The surface this binder covered was a patchwork of helices, strands and loops on TagF, a type VI secretion system-associated protein from an unclassified Sphingomonas. It offered aromatic and aliphatic side chains, stretches of exposed backbone, and charges of both signs.

The target sequence, possibly a single domain of the protein, was: MSETRPFLFGKLPAFGDFLCRGLTLQAQRIWDRRCIDTLATTRARGGEAFDRILETTPPRGFVLEPGRGEAYWQVGCAAFSCDRVGRPFLFVLGVVGGRGLRDDGEWMAPSLERCLYDAFLQQRDAAAILDDAVNALANIPPKAEIASPPMREWQADWTL

The starting design was a 90-residue minibinder: LPLAFLDQIDLDDPELKPFYDLYLKIKRQFEEEEEEEEEEEEEEEEEEEDEDAEGRRARRRRHRRRRRNIAFSYLFFPYADMREERARQQ

Structure prediction before any mutation:
Amino acid sequence: MSETRPFLFGKLPAFGDFLCRGLTLQAQRIWDRRCIDTLATTRARGGEAFDRILETTPPRGFVLEPGRGEAYWQVGCAAFSCDRVGRPFLFVLGVVGGRGLRDDGEWMAPSLERCLYDAFLQQRDAAAILDDAVNALANIPPKAEIASPPMREWQADWTL
Amino acid sequence: LPLAFLDQIDLDDPELKPFYDLYLKIKRQFEEEEEEEEEEEEEEEEEEEDEDAEGRRARRRRHRRRRRNIAFSYLFFPYADMREERARQQ
Repeated sequence: MSETRPFLFGKLPAFGDFLCRGLTLQAQRIWDRRCIDTLATTRARGGEAFDRILETTPPRGFVLEPGRGEAYWQVGCAAFSCDRVGRPFLFVLGVVGGRGLRDDGEWMAPSLERCLYDAFLQQRDAAAILDDAVNALANIPPKAEIASPPMREWQADWTL
Repeated sequence: LPLAFLDQIDLDDPELKPFYDLYLKIKRQFEEEEEEEEEEEEEEEEEEEDEDAEGRRARRRRHRRRRRNIAFSYLFFPYADMREERARQQ
């Protein structure tokens, strides 16, 4: 795998249906299951605090190695979200690519997080979000010039 | 959502004013959408008033509140980060 490709998956408050770009059908199913399971765990652990958790949990970065049957590494950020009528879900913005993403992910996630904020705040459509992600990743400073933000596995801390 | 943080924005600060302008834009959009949704709900209630009508209204209000609060949180997180960064530099 010689190039990275942006992807997005989930729901945003400005849209009535799922947004999905840049994922194979298999990857879409895996992300759908991850999102459903994350919400179910959050609801079970949060109880009465469920809405507060959705509304106060900042976006989280992730680095995912390929699982059984997957071909790509994935790096990005994810946020709690909802659709236009307020039904909770997540929104995920990331890139897929080869093993180089393991080492580069700490530099990529902050730029993708900024693009994720803009997706929520400026109601950008999926094509514009992907274009922003491509541009942001093309302008990352050399790794030696920036401090790495912490990165965590997707599932490690979302239940608090 | 902590509306109190918005009361602290210096509107003359060129780095902070865009956050406030964006807040106002989003706020107006949600107010317009919620007003339209309430009008549609009133028409439904006139046609379908029954024992569970109040429960459906409460659920829709909760969902609208959730939608609004989630959207505003993504204004708050980057603003809080910028405030922290500026404090470290002073």

The binder's third helix made most of the contacts, with a few more from its second. Each variant was built on the best design so far, which I'll call the template. All the structures and effects on binding that I describe came from a predictive model, and none from an experiment.

We begin with R67W, which underperformed in silico. In the third helix, the binder's R67 had rested against target P13, C82 and R84 and formed a hydrogen bond to the backbone of R84. With tryptophan, the model could not place the binder reliably. A rigid ring was probably a poor stand-in for a long, flexible hydrogen-bond donor.

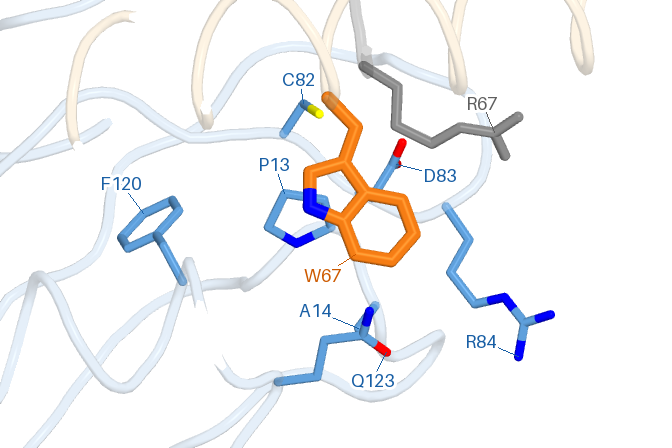
R67W is shown near target P13, C82 and R84, with the old side chain in gray, the new one in orange and target residues in blue. The close-ups each come from a single predicted structure, whose polar contacts are dashed; the text counts only contacts that most of the models share.

I26K was predicted to weaken binding. The binder's I26, in the second helix, had leaned on target L121, and the lysine variant gave no trustworthy binding geometry. A charge beside that leucine may have been unwelcome, or the substitution may have disturbed the binder's own fold.

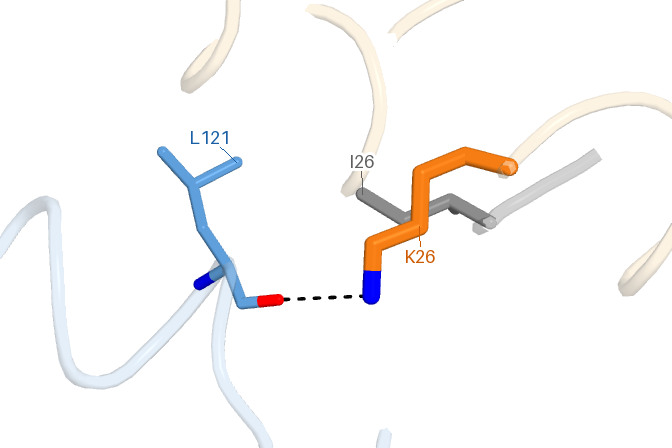
I26K is shown beside target L121.

R67M came out far behind in the prediction, and its placement was also uncertain. Methionine kept much of arginine's length and flexibility but lacked the charged tip that could hydrogen-bond to the backbone of target R84. Together with the tryptophan result, this suggested that hydrophobic contact alone was not enough here.

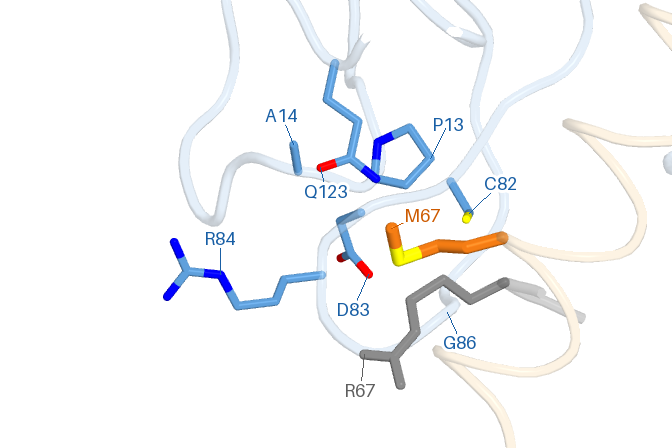
R67M is shown near target P13, C82, R84 and G86.

With N69L, predicted binding was weaker. The binder's N69, in the third helix, had lain against target E55. The model found no dependable arrangement for the leucine variant, so I can only infer that a greasy side chain made a poor neighbor for that carboxylate.

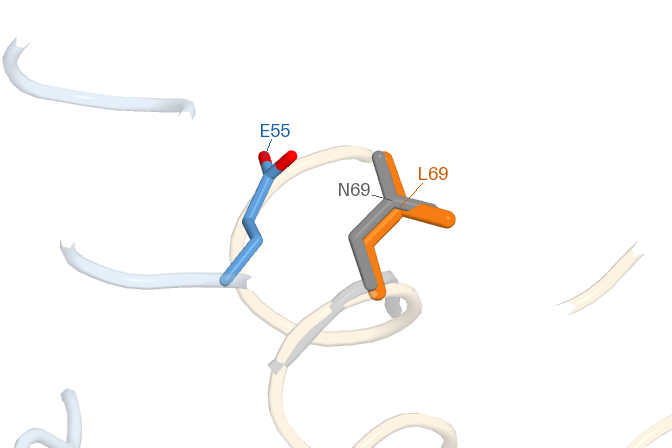
N69L is shown beside target E55.

Y74W left predicted binding about the same. In the middle of the binder's contact helix, Y74 had touched target P59, A79, Y117 and F120 and hydrogen-bonded to the backbone of F80. Tryptophan gave up that bond and P59 but reached target L12 and L116, apparently an even trade. The template kept its tyrosine.

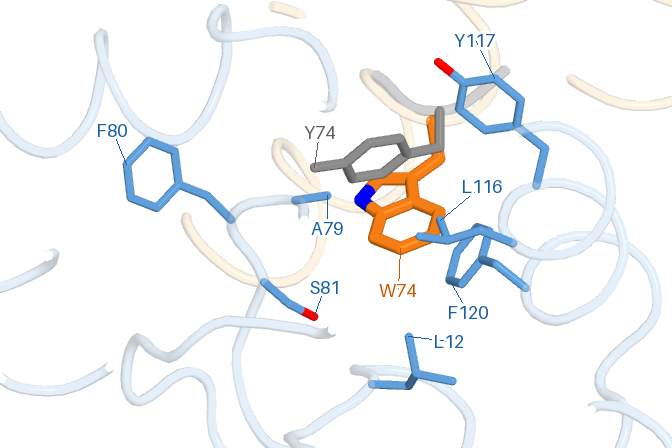
Y74W is shown among target L12, A79, F80, L116, Y117 and F120.

N69Y underperformed by a wide margin in silico. Asparagine's contact with target E55 gave way to a complex the model could not settle. Tyrosine could in principle donate a hydrogen bond, but its ring may have been too large so close to the glutamate.

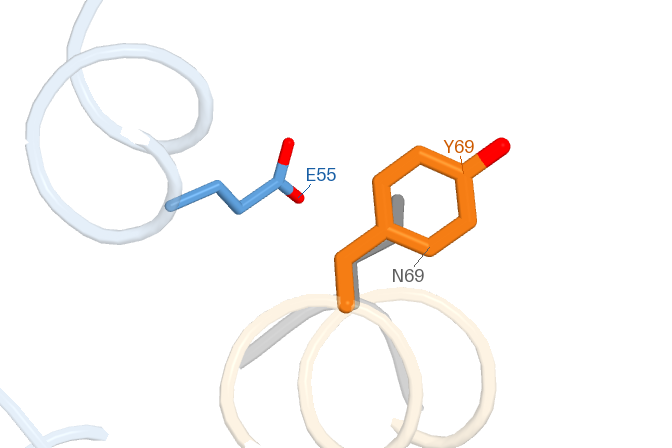
N69Y is shown next to target E55.

Y74M was predicted to strengthen binding, and it became the template. Methionine dropped tyrosine's contacts with target P59 and A79 and its bond to F80, and nestled against Y117, F120 and L121. Elsewhere, binder H63 gained a hydrogen bond to the backbone of target V85, and binder I70 reached F120. A flexible, nonpolar chain may have let the helix seat better than either ring had.

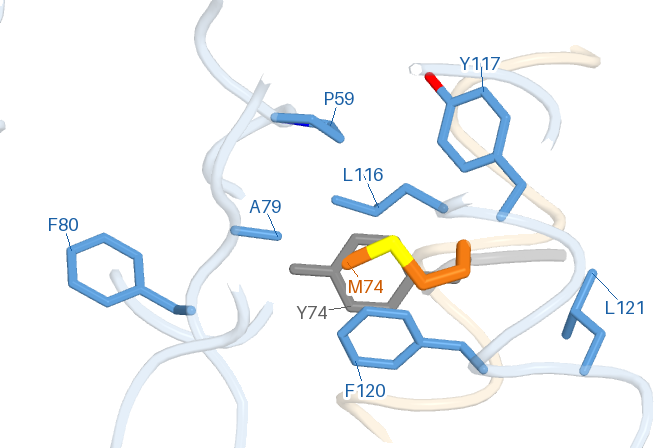
Y74M is shown among target P59, A79, F80, Y117, F120 and L121.

P78R came out ahead in the prediction and was carried forward too. The binder's proline had touched target Y117, while arginine lay along both Y117 and L121, despite bringing its charge near target R114. Binder I70 and S73 gained contacts with target E55, the serine through a hydrogen bond to its backbone. Binder M74 reached target P59, while I26 lost touch with L121. Proline strains a helix, so its removal may have mattered as much as arginine's longer reach.

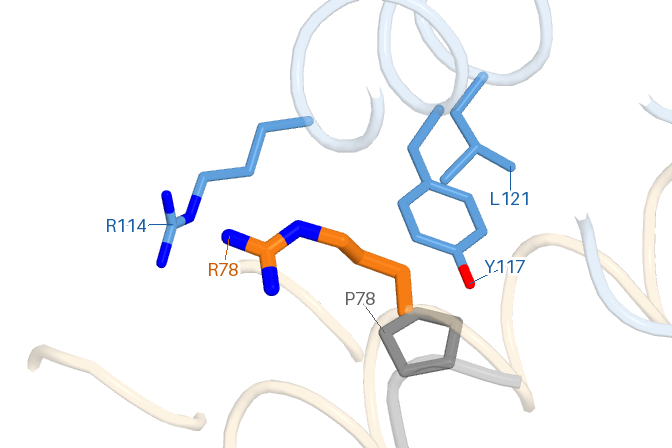
P78R is shown with target R114, Y117 and L121.

I70T made little difference in silico and was not kept. The binder's isoleucine had spanned target L54, E55, S81, C82 and F120. Threonine retained only F120 and added P13, while binder S73 settled against target E55. The contacts did not explain why that shrinking footprint cost so little.

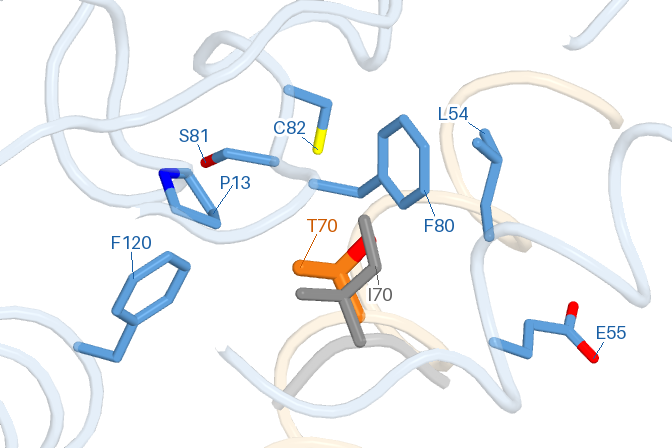
I70T is shown among target P13, L54, E55, S81, C82 and F120.

K25S+Q29S+N69H+R78L was expected to hurt binding. Binder position 25 had no lasting contact before or after, and serine at 29 lost glutamine's hydrogen bond to target Q123. Histidine at 69 preserved the hydrogen bond that asparagine by then made to target E55. Leucine at 78 touched target R114, Y117 and L121 without the charge repulsion. However, binder I70 came away from target E55, and binder E85 lost a salt bridge to target R114. No single substitution could be blamed.

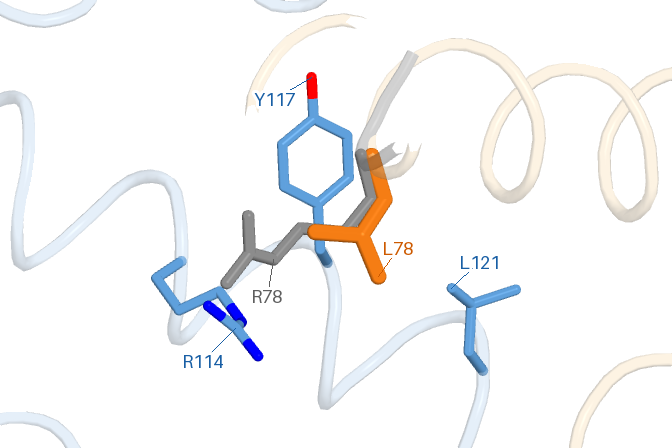
R78L is shown with target R114, Y117 and L121.

Predicted binding was weaker for L22F+H63G+M74A+F77H. Binder residue 22 shifted from target L121 to Q122. Glycine at 63 lost the hydrogen bond to target V85 and only grazed that loop, and alanine at 74 kept target F120 and L121 but lost P59 and Y117. Histidine at 77 hydrogen-bonded to the backbone of target T56 and still met P58 and Y117, but covered less than phenylalanine had. Binder R66 reached target C82, binder R78 formed a salt bridge with target D118, and binder D81 no longer crowded target E113. The thinner packing plausibly outweighed those gains, though the individual effects could not be separated.

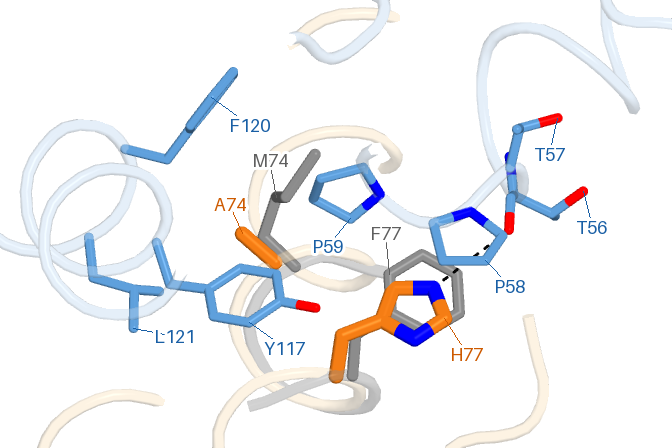
F77H and M74A are shown with target T56, T57, P58, P59, Y117, F120 and L121.

H63W was essentially neutral in the prediction, so histidine stayed. Tryptophan gave up the hydrogen bond to the backbone of target V85, kept contact with V85 and G86, and extended to R87. The added surface may have made up for the missing bond.

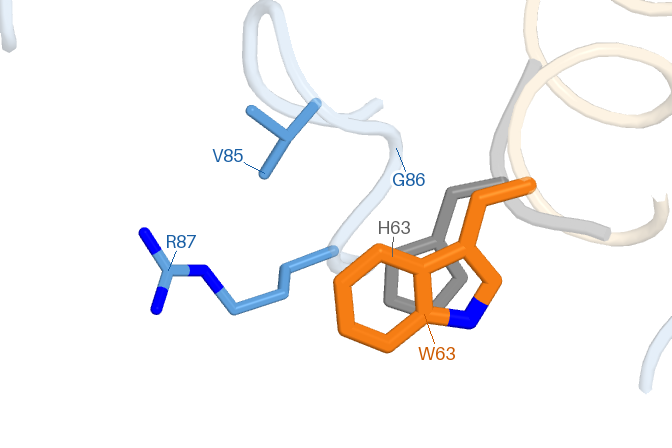
H63W is shown beside target V85, G86 and R87.

R66E was predicted to weaken binding. The binder's arginine had formed a salt bridge with target D51, hydrogen-bonded to the backbone of G86 and rested on L54 and P88. Glutamate lost all of this and set a negative charge beside D51, and binder I70 slipped off target E55. Attraction had become repulsion, which likely accounted for much of the drop.

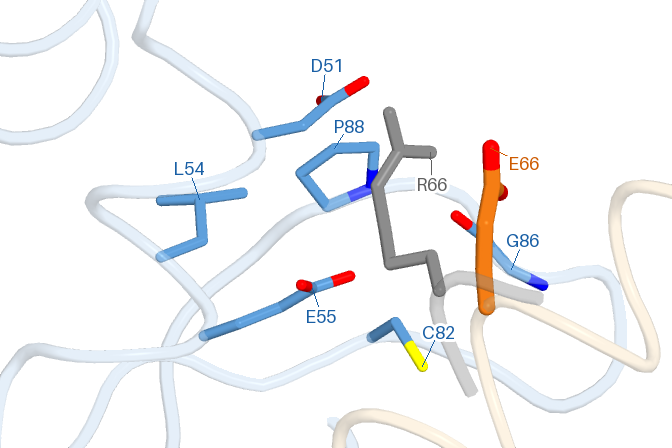
R66E is shown among target D51, L54, E55, G86 and P88.

For E85Y, predicted binding hardly moved, and the template stayed as it was. Near the far end of the third helix, the binder's E85 had formed a salt bridge with target R114, whereas tyrosine found no consistent partner. That peripheral bridge seemed to be worth little, as is common for ion pairs exposed to water.

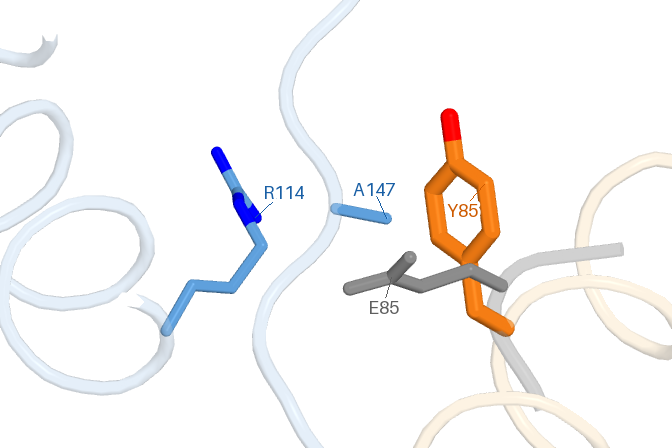
E85Y is shown near target R114 and A147.

E43L+G55R+A71L+D81R outperformed the template in silico and replaced it. Binder positions 43 and 55 made no sustained contact with the target before or after. Alanine at 71 had only brushed target L121, while leucine fitted against P13 and F120. At binder position 81, an aspartate uncomfortably close to target E113 became an arginine that formed a salt bridge with it. Binder R78 also paired with target D118 and no longer sat close to R114. Fuller packing and better charge matching were both plausible causes, but the credit belonged to the set.

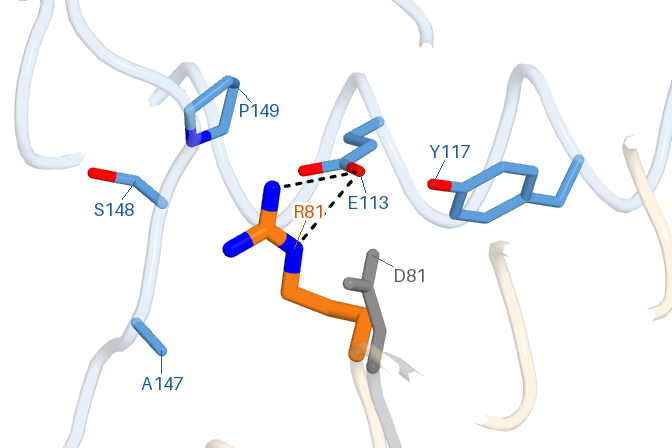
D81R is shown with target E113, Y117, A147 and P149.

That variant was the best design of the run. It carried E43L+G55R+A71L+Y74M+P78R+D81R, and it came out far ahead of the start in the prediction, with a confidently modelled interface.

Its sequence was: LPLAFLDQIDLDDPELKPFYDLYLKIKRQFEEEEEEEEEEEELEEEEEEDEDAERRRARRRRHRRRRRNILFSMLFFRYARMREERARQQ

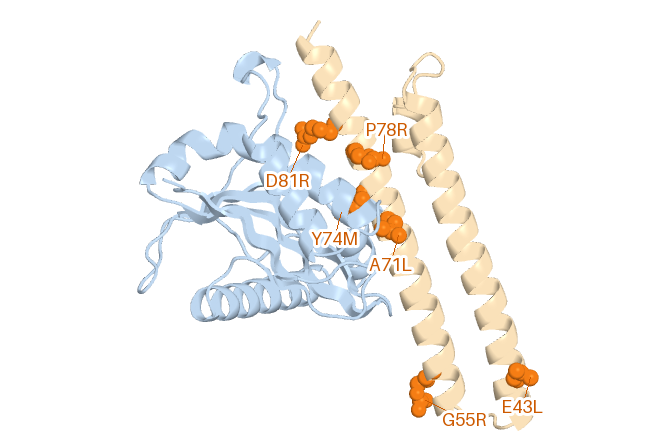
The final complex is shown with the target in pale blue, the binder in pale orange and the side chains that differ from the start as orange spheres.

So what did this target want? The predictions favored an unbroken helix with a nonpolar middle, laid against target Y117, F120 and L121 and the nearby prolines. Flexible methionine did better at binder position 74 than either aromatic tried. Binder L71, L75 and F77 filled out that face, although none was tested alone, and I70 could give way to threonine.

Around this center, the predictions favored arginines. Binder R66 paired with target D51, R67 bonded to the backbone of target R84, and R78 lay across target Y117 and L121 and eventually paired with D118. Binder R81, adopted as part of a group, answered target E113. Position 69 did best with a small polar asparagine beside target E55, while positions 63 and 85 each tolerated an aromatic replacement.

The choices to avoid, as far as the predictions went, were a negative charge facing target D51 and probably E113, hydrophobic replacements at binder position 67, leucine or tyrosine at 69, lysine at 26, and proline at 78 in the helix that carried the interface.